# Designing a minibinder for a Streptomyces PadR-family protein

The target is the transcription regulator PadR C-terminal domain-containing protein from Streptomyces.

Target sequence: MLRVFILGVLTPLEAVTCLSPEAARAAEGHAGLRRLDAAVGWGDDRLSVYGRLALEYGLRMTAMHEEWASWAQEQVAELT

Starting binder sequence: SLEEELKKKKKKLKKIKKELKRGKKVKKKVEKEKAQNPGGYSGPIQFALDVVEAVIEILEKEEEELEEEIEELEEEIAQ

Predicted starting complex, target first:
């Protein structure tokens, strides 16, 4: 959230420089969570029920964060 | 009967111990993925770790309570 407020004081190049690493970190986090999903071997026990919820939250959050960062970079690029 | 109740509790304890062993393996896998992200804090991966740790803690408490109940039943049957 703090990074969004800072964008207004940066040049377009500076804003892209902040946003590109965010997209990369989100993509890396998403890939890591997908590796975990493949590796765990889920069943129907309590660990599986709550673990899947936590994992799905993380998958959706990292995907949304990457999508937002990519969109924001495109918006900023239009200013140049 | 007391013997039937003891058998049910022992079966439940065995299931809990199996789930705990698996949960500790899952925790290690989550910790490994967290370590492979050296660029700083990863909120989503930390959230997954926190949830797995919470489930493990709950199961450890249930294991302890069940072991105590089994001990009491075994003493009662032995009298």
């Amino acid at each position: 959230m703090l990074r969004v407020f800072i964008l207004g004081v940066l040049t377009p190049l500076e804003a892209v420089t902040c946003l590109s690493p965010e997209a990369a970190r989100a993509a890396e986090g998403h890939a890591g969570l997908r590796r975990l999903d493949a590796a765990v071997g889920w069943g129907d026990d309590r660990l599986s029920v709550y673990g899947r919820l936590a994992l799905e939250y993380g998958l959706r959050m990292t995907a949304m964060h990457e999508e937002w960062a990519s969109w924001a970079q495109e918006q900023v690029a239009e200013l140049t | 009967s007391l013997e039937e109740e003891l058998k049910k509790k022992k079966k439940k304890l065995k299931k809990i111990k199996k789930e705990l062993k698996r949960g500790k393996k899952v925790k290690k896998k989550v910790e490994k993925e967290k370590a492979q992200n050296p660029g700083g804090y990863s909120g989503p991966i930390q959230f997954a770790l926190d949830v797995v740790e919470a489930v493990i803690e709950i199961l450890e408490k249930e294991e302890e309570e069940l072991e105590e109940e089994i001990e009491e039943l075994e003493e009662e049957i032995a009298q």

Every structure and every binding outcome here is computed, not measured, so each answer is a prediction and real binding remains unknown.

## The second helix, facing Leu33, Leu47 and Tyr50

Is the effect of isoleucine 45 to leucine plus valine 55 to threonine on affinity positive, negative, or null?

Prediction: Null. Both residues sit on the binder's second helix. Leu45 still packs against the target's Leu33, as the isoleucine does, which fits a swap between two greasy side chains of the same size. Thr55 keeps its contact with the target's Leu47 but loses Tyr50, at no visible cost. The starting design remains the running best.

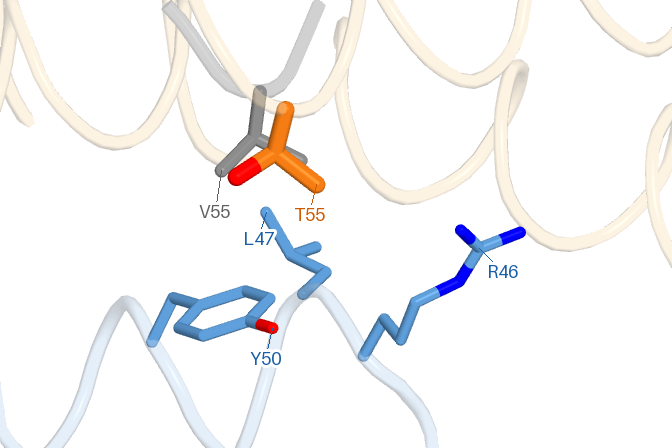
Close-up of valine 55 to threonine, with the old side chain gray, the new one orange and the target's Arg46, Leu47 and Tyr50 blue. Throughout, dashed lines are the polar contacts of just the one model drawn; only those that persist from model to model count as bonds in the text.

## The first helix and the loop, near Asp45, Leu47 and Met61

Real talk, is combining glutamate 19 to leucine, valine 26 to alanine and proline 44 to arginine bad news for binding?

Prediction: Yes, binding suffers. In the running best, Glu19 on the first helix hydrogen-bonds to the backbone of the target's Arg46 and Leu47, though it also sits near the like-charged Asp45. Val26 packs on the target's Val40 and Leu47, and Pro44, at the start of the second helix, packs on Gly58, Met61 and Thr62. The mutated complex has no dependable modelled pose, so its new contacts can't be read, and the blame can't be divided among the three. The running best is unchanged.

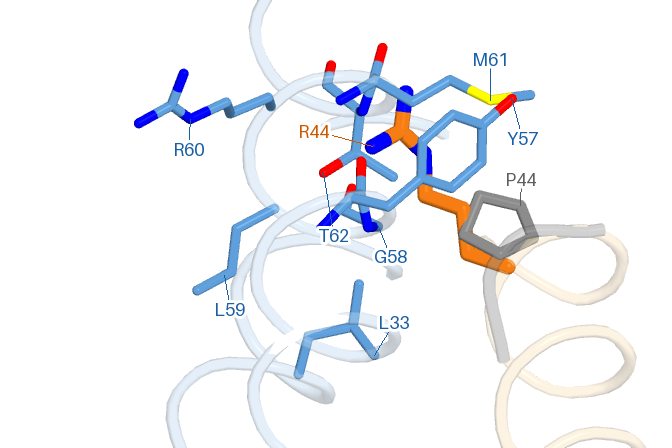
Close-up of proline 44 to arginine, the variant laid onto the earlier design's pose, with the target's Leu33, Tyr57, Gly58, Leu59, Arg60, Met61 and Thr62.

Does tyrosine 41 to aspartate strengthen how the binder holds onto the target?

Prediction: No, binding stays roughly where it was. Residue 41 lies in the loop joining the two helices, and here neither side chain makes a lasting contact with the target. The one recorded shift is nearby, where Pro44 loses the target's Gly58. With so little contact at stake, a flat result is unsurprising. The mutation is not kept.

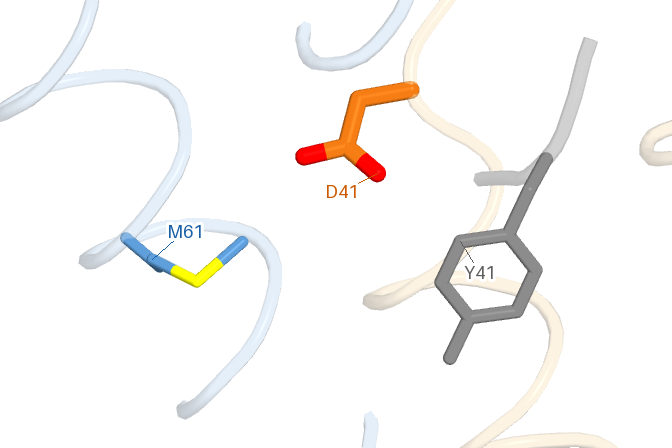
Close-up of tyrosine 41 to aspartate, the old binder laid onto the new pose, with the target's Met61.

What would you expect if arginine 22 to histidine and phenylalanine 47 to tyrosine were applied to the binder and then tested against the target?

Prediction: Expect roughly unchanged binding. Arg22, on the first helix, forms a salt bridge with the target's Asp45 and hydrogen bonds to Ser48 and the backbone of Gly41, while also packing on Leu47. His22 keeps only the Leu47 packing. On the second helix, Tyr47 holds the same target residues as phenylalanine, Ala54 and Tyr57, as a similar aromatic ring plausibly would. The contacts don't explain why losing the polar ones costs nothing here. The running best stands.

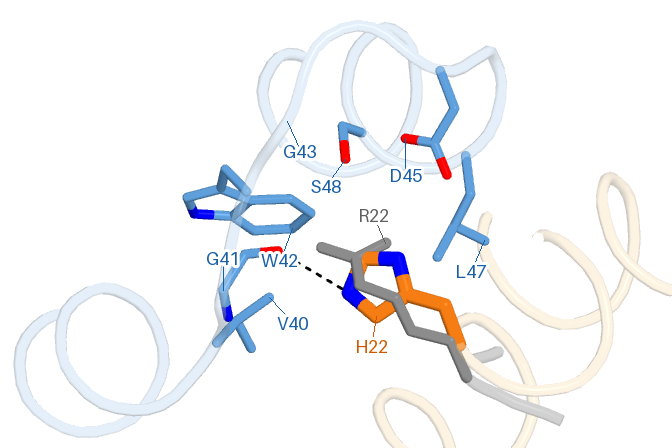
Close-up of arginine 22 to histidine, with the target's Val40, Gly41, Trp42, Gly43, Asp45, Leu47 and Ser48.

Is the effect of glutamate 19 to phenylalanine plus valine 55 to leucine on affinity positive, negative, or null?

Prediction: Negative. Glu19 gives up its polar side chain beside the target's Asp45, Arg46 and Leu47, and Val55 gives way to a larger residue where it packs on Leu47 and Tyr50. The model settles on no trustworthy pose. A big greasy ring may suit the polar surroundings of position 19 poorly, but the pair was changed together, so that is only an inference. Neither mutation is kept.

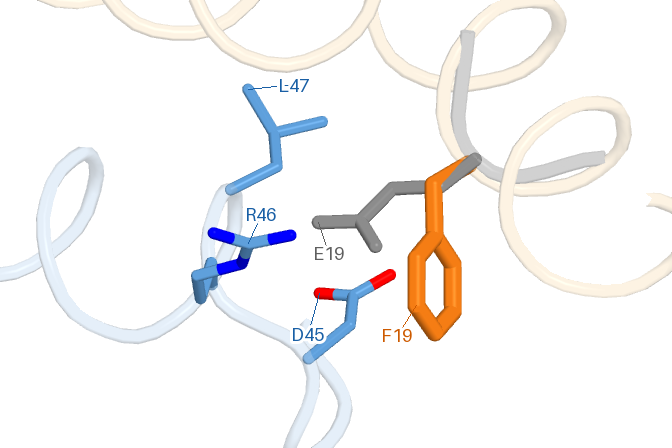
Close-up of glutamate 19 to phenylalanine, the variant laid onto the earlier design's pose, with the target's Asp45, Arg46 and Leu47.

## The binder's far ends and the tip of helix one

Real talk, is changing glutamate 3 to arginine, glutamine 36 to glycine and glutamate 72 to alanine bad news for binding?

Prediction: No, it's neutral news. Residues 3 and 72 lie on the first and second helices, away from any steady target contact before and after the change. Gln36, late in the first helix, only grazes the target's Arg35, and Gly36 loses even that. Little interface is touched, which fits the flat result. The running best carries on as it is.

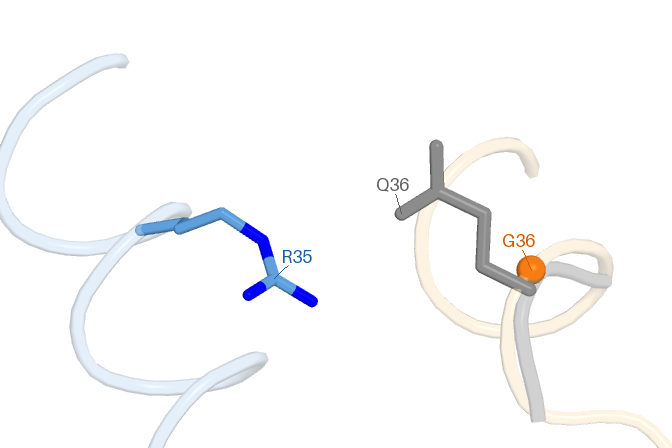
Close-up of glutamine 36 to glycine, with the target's Arg35.

Does pairing valine 26 to alanine with glutamate 33 to isoleucine strengthen how the binder holds onto the target?

Prediction: No, binding gets weaker. Both sit on the first helix. Val26 packs on the target's Val40 and Leu47, while Glu33 packs on Gly32 and forms a salt bridge with Arg35. Isoleucine has no charge to offer Arg35, and alanine is smaller than valine, so either change could hurt. With no reliable pose for the variant, the two can't be separated. Both are dropped.

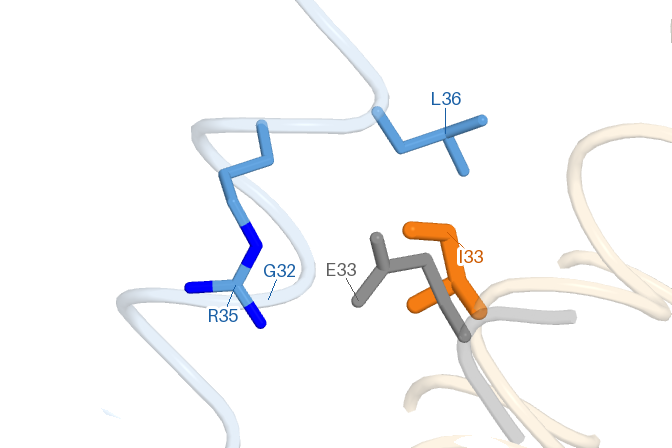
Close-up of glutamate 33 to isoleucine, with the target's Gly32, Arg35 and Leu36.

What would you expect if valine 55 to methionine were applied to the binder and then tested against the target?

Prediction: Expect roughly unchanged binding. Met55 keeps the target's Leu47 and Tyr50 and adds Arg46. Around it, Glu19 gains Leu47 and Val26 gains Trp42, but Arg22 and Val52 both lose their packing on Leu47. The gains and losses plausibly cancel. The running best keeps its valine.

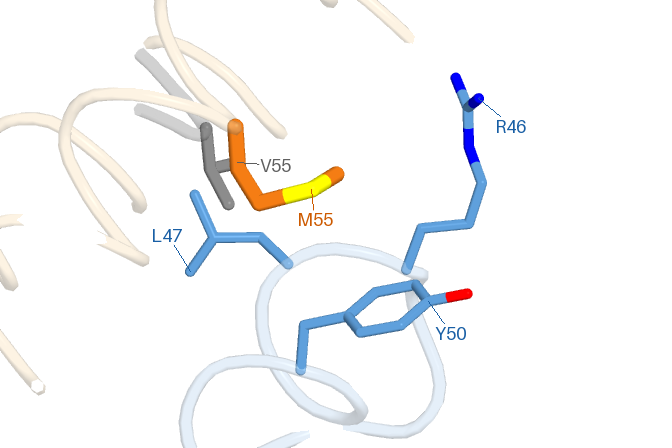
Close-up of valine 55 to methionine, with the target's Arg46, Leu47 and Tyr50.

Is the effect of glutamate 19 to tyrosine plus glutamate 33 to histidine on affinity positive, negative, or null?

Prediction: Negative. Two acidic residues leave the first helix: Glu19, with its hydrogen bonds to the backbone of the target's Arg46 and Leu47, and Glu33, with its salt bridge to Arg35. No pose of the variant can be relied on. Losing negative charge opposite Arg35 may contribute, but the pair hides each residue's share. The running best is unchanged.

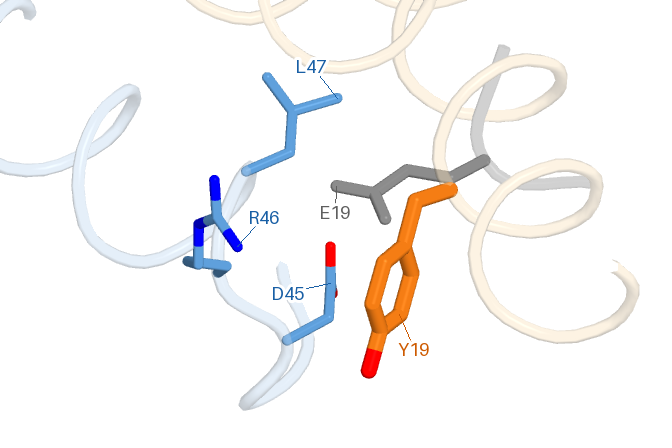
Close-up of glutamate 19 to tyrosine, with the target's Asp45, Arg46 and Leu47.

## Around Leu36, Val40 and Ala54

Real talk, is swapping lysine 29 to arginine and leucine 59 to alanine bad news for binding?

Prediction: No, good news: binding rises. On the first helix, Lys29 hydrogen-bonds to the backbone of the target's Ala39, whereas Arg29 packs on Leu36 and Ala39. Residue 59, on the second helix, grazes the target's Arg46 in either form. Meanwhile Glu19 moves away from Asp45 and forms a salt bridge with Arg46. Trading a like-charged neighbor for an opposite one could help, though the pair shares the credit. Both mutations join the running best.

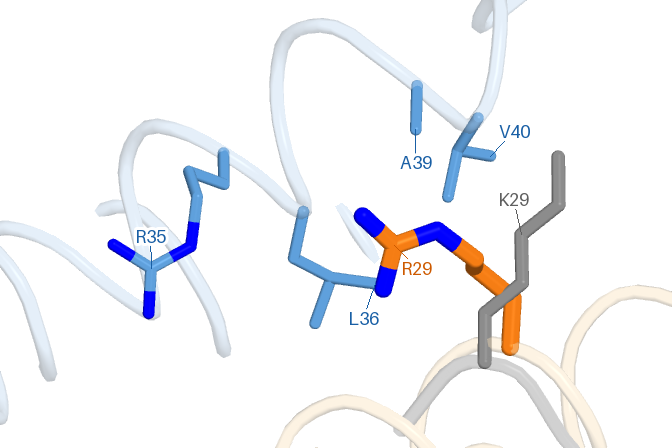
Close-up of lysine 29 to arginine, with the target's Arg35, Leu36, Ala39 and Val40.

Does the trio of arginine 29 to aspartate, phenylalanine 47 to aspartate and alanine 59 to tryptophan strengthen how the binder holds onto the target?

Prediction: No, binding gets much weaker. Arg29 is packing on the target's Leu36 and Ala39, and Phe47 on Ala54 and Tyr57. The variant has no credible pose. A charged aspartate is a poor substitute for a greasy ring at position 47, a likely contributor, but the three arrive together. All are discarded, leaving Arg29, Phe47 and Ala59 in place.

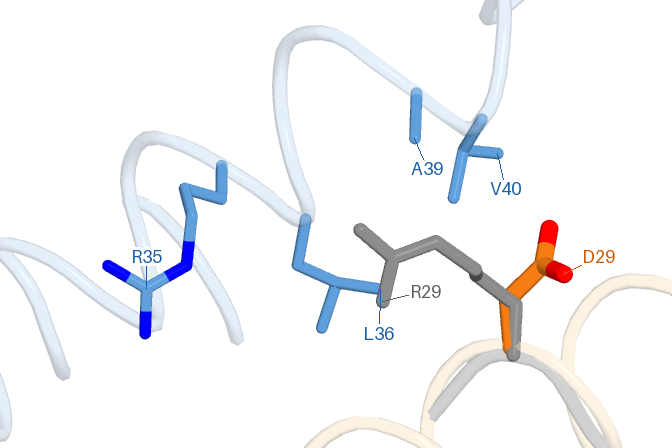
Close-up of arginine 29 to aspartate, the variant laid onto the earlier design's pose, with the target's Arg35, Leu36, Ala39 and Val40.

What would you expect if alanine 48 to phenylalanine were applied to the binder and then tested against the target?

Prediction: Expect stronger binding, probably. Ala48, on the second helix, only grazes the target's Ala54. Phe48 packs on Leu36, Val40, Trp42, Gly51 and Leu55, a largely greasy patch where a large aromatic ring plausibly belongs. Glu19 also packs on Arg46, and Arg22 gains a hydrogen bond to the backbone of Val40. This mutation stands alone, so the predicted gain is its own. Phe48 enters the running best.

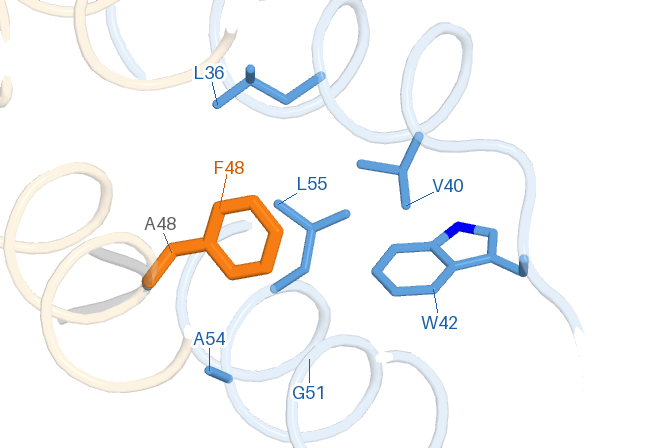
Close-up of alanine 48 to phenylalanine, with the target's Leu36, Val40, Trp42, Gly51, Ala54 and Leu55.

Is the effect of valine 30 to alanine plus glutamate 62 to threonine on affinity positive, negative, or null?

Prediction: Negative. On the first helix, Ala30 still touches the target's Leu36, but with a smaller side chain. On the second, Thr62 cannot replace the salt bridge between Glu62 and the target's Arg46. Elsewhere, Glu19 loses its packing on Arg46, Glu33 loses Leu36, and Tyr41 loses a backbone-to-backbone hydrogen bond with Arg25. The missing charge at 62 is a plausible factor, not an isolated one. The running best keeps Val30 and Glu62.

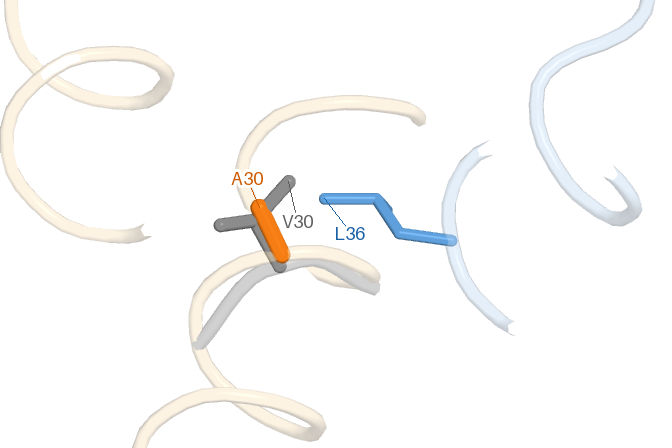
Close-up of valine 30 to alanine, with the target's Leu36.

## The connecting loop, beside Arg25 and Glu28

Real talk, is putting in glutamate 19 to alanine, glycine 40 to alanine and tyrosine 41 to aspartate bad news for binding?

Prediction: No, good news: binding rises. Ala19 gives up the salt bridge with the target's Arg46. In the loop, Ala40 now packs on Glu28, and Asp41 keeps its packing and backbone hydrogen bond with Arg25 while losing tyrosine's contacts with Ala26, Met61, Thr62 and His65. On the second helix, Ile45 shifts from Leu33 to Leu36, and Phe48 trades Val40 for Ala54. Aspartate's charge may suit Arg25, but the contacts don't fully explain the gain, and the credit is shared. All three mutations are carried forward.

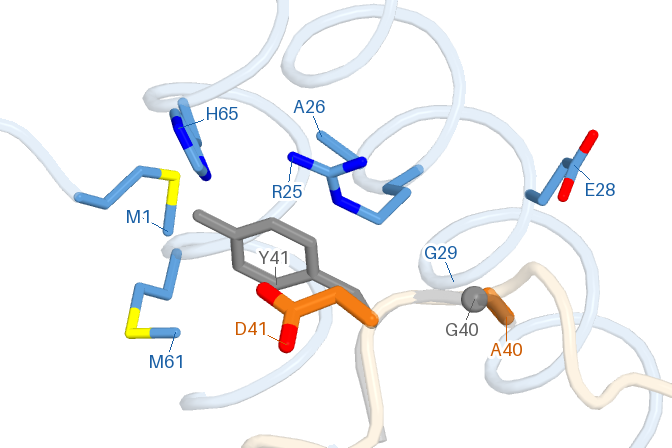
Close-up of tyrosine 41 to aspartate and glycine 40 to alanine, with the target's Met1, Arg25, Ala26, Glu28, Gly29, Met61 and His65.

## Back to Leu47, Arg46 and Asp45

Does valine 55 to methionine, now in the updated binder, strengthen how it holds onto the target?

Prediction: No, binding gets much weaker. Met55 keeps the target's Arg46 and Leu47 and adds Tyr50, while Ala19 gains Asp45 and Ile45 regains Leu33. Yet Arg22 loses its packing on Leu47 and its hydrogen bonds to Ser48 and the backbone of Val40. The longer side chain may disturb Arg22's fit. The same mutation is neutral in the starting design, so its effect depends on its surroundings. Val55 stays.

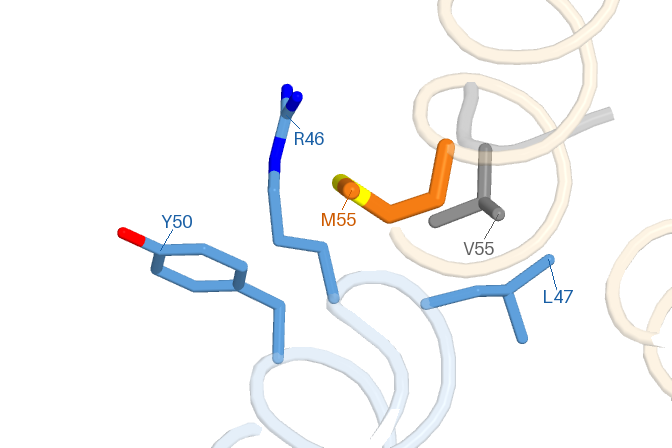
Close-up of valine 55 to methionine in the updated binder, with the target's Arg46, Leu47 and Tyr50.

What would you expect if arginine 22 to tryptophan and glutamate 62 to valine were applied to the binder and then tested against the target?

Prediction: Expect much weaker binding, likely. Arg22 has a salt bridge with the target's Asp45, and Glu62 has one with Arg46; neither replacement carries a charge to keep them. No pose of the variant is dependable. Lost charge is a reasonable suspect, but His22 is neutral earlier, so tryptophan's bulk may matter too. Neither mutation is kept.

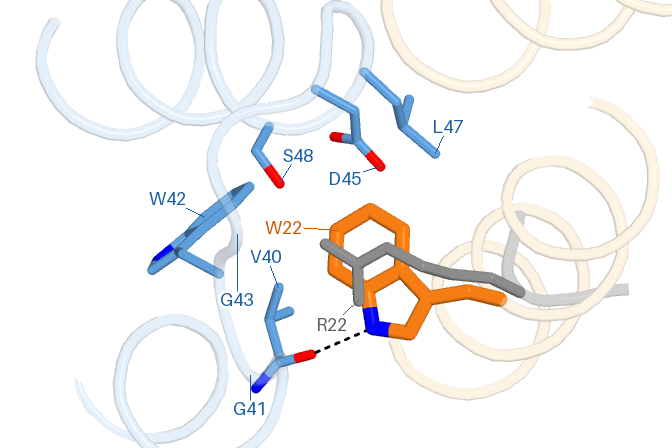
Close-up of arginine 22 to tryptophan, with the target's Val40, Gly41, Trp42, Gly43, Asp45, Leu47 and Ser48.

The overall best is therefore the design carrying Ala19, Arg29, Ala40, Asp41, Phe48 and Ala59, predicted to bind far better than the starting one.

Final binder sequence: SLEEELKKKKKKLKKIKKALKRGKKVKKRVEKEKAQNPGADSGPIQFFLDVVEAVIEIAEKEEEELEEEIEELEEEIAQ

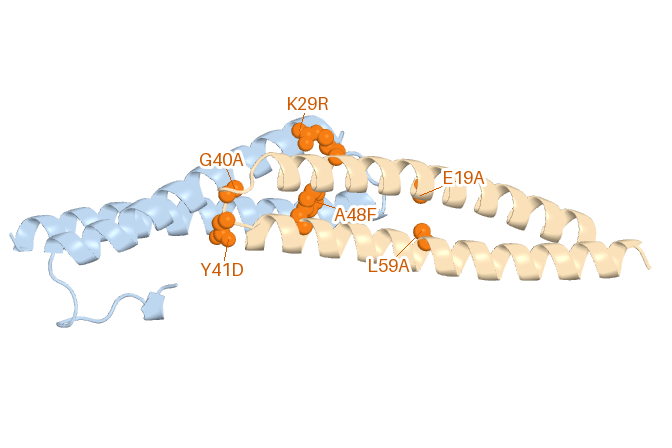
The whole final complex, target pale blue and binder pale orange, with the side chains that differ from the start as orange spheres.

## What this target wants from a binder

The predictions most clearly favor a large aromatic side chain at position 48, over the target's Leu36, Trp42, Gly51, Ala54 and Leu55; it is the only gain traced to a single mutation. Position 47 also favors an aromatic ring against Ala54 and Tyr57: tyrosine is tolerated alongside His22, while aspartate appears in a round that fails badly.

Along the first helix, the predictions favor valine at 26 and 30 and arginine at 29, though every test there comes in company. Glutamate at 33 and 62 faces the target's Arg35 and Arg46, and rounds that remove either charge do worse. Arginine at 22 is the safer choice opposite Asp45, with histidine tolerated once and tryptophan part of a large loss.

Position 19 does not need its glutamate: alanine belongs to a winning trio, while leucine, phenylalanine and tyrosine all appear in losing rounds. In the loop, alanine at 40 and aspartate at 41 share that trio's gain, though aspartate alone is neutral in the starting design. At 44, compact proline is favored over arginine, with the same doubt about shared blame. At 45, leucine does about as well as isoleucine. At 55, valine is the choice to keep, since methionine turns from neutral to strongly harmful as the neighbors change. A mutation judged in one design deserves a fresh prediction in the next.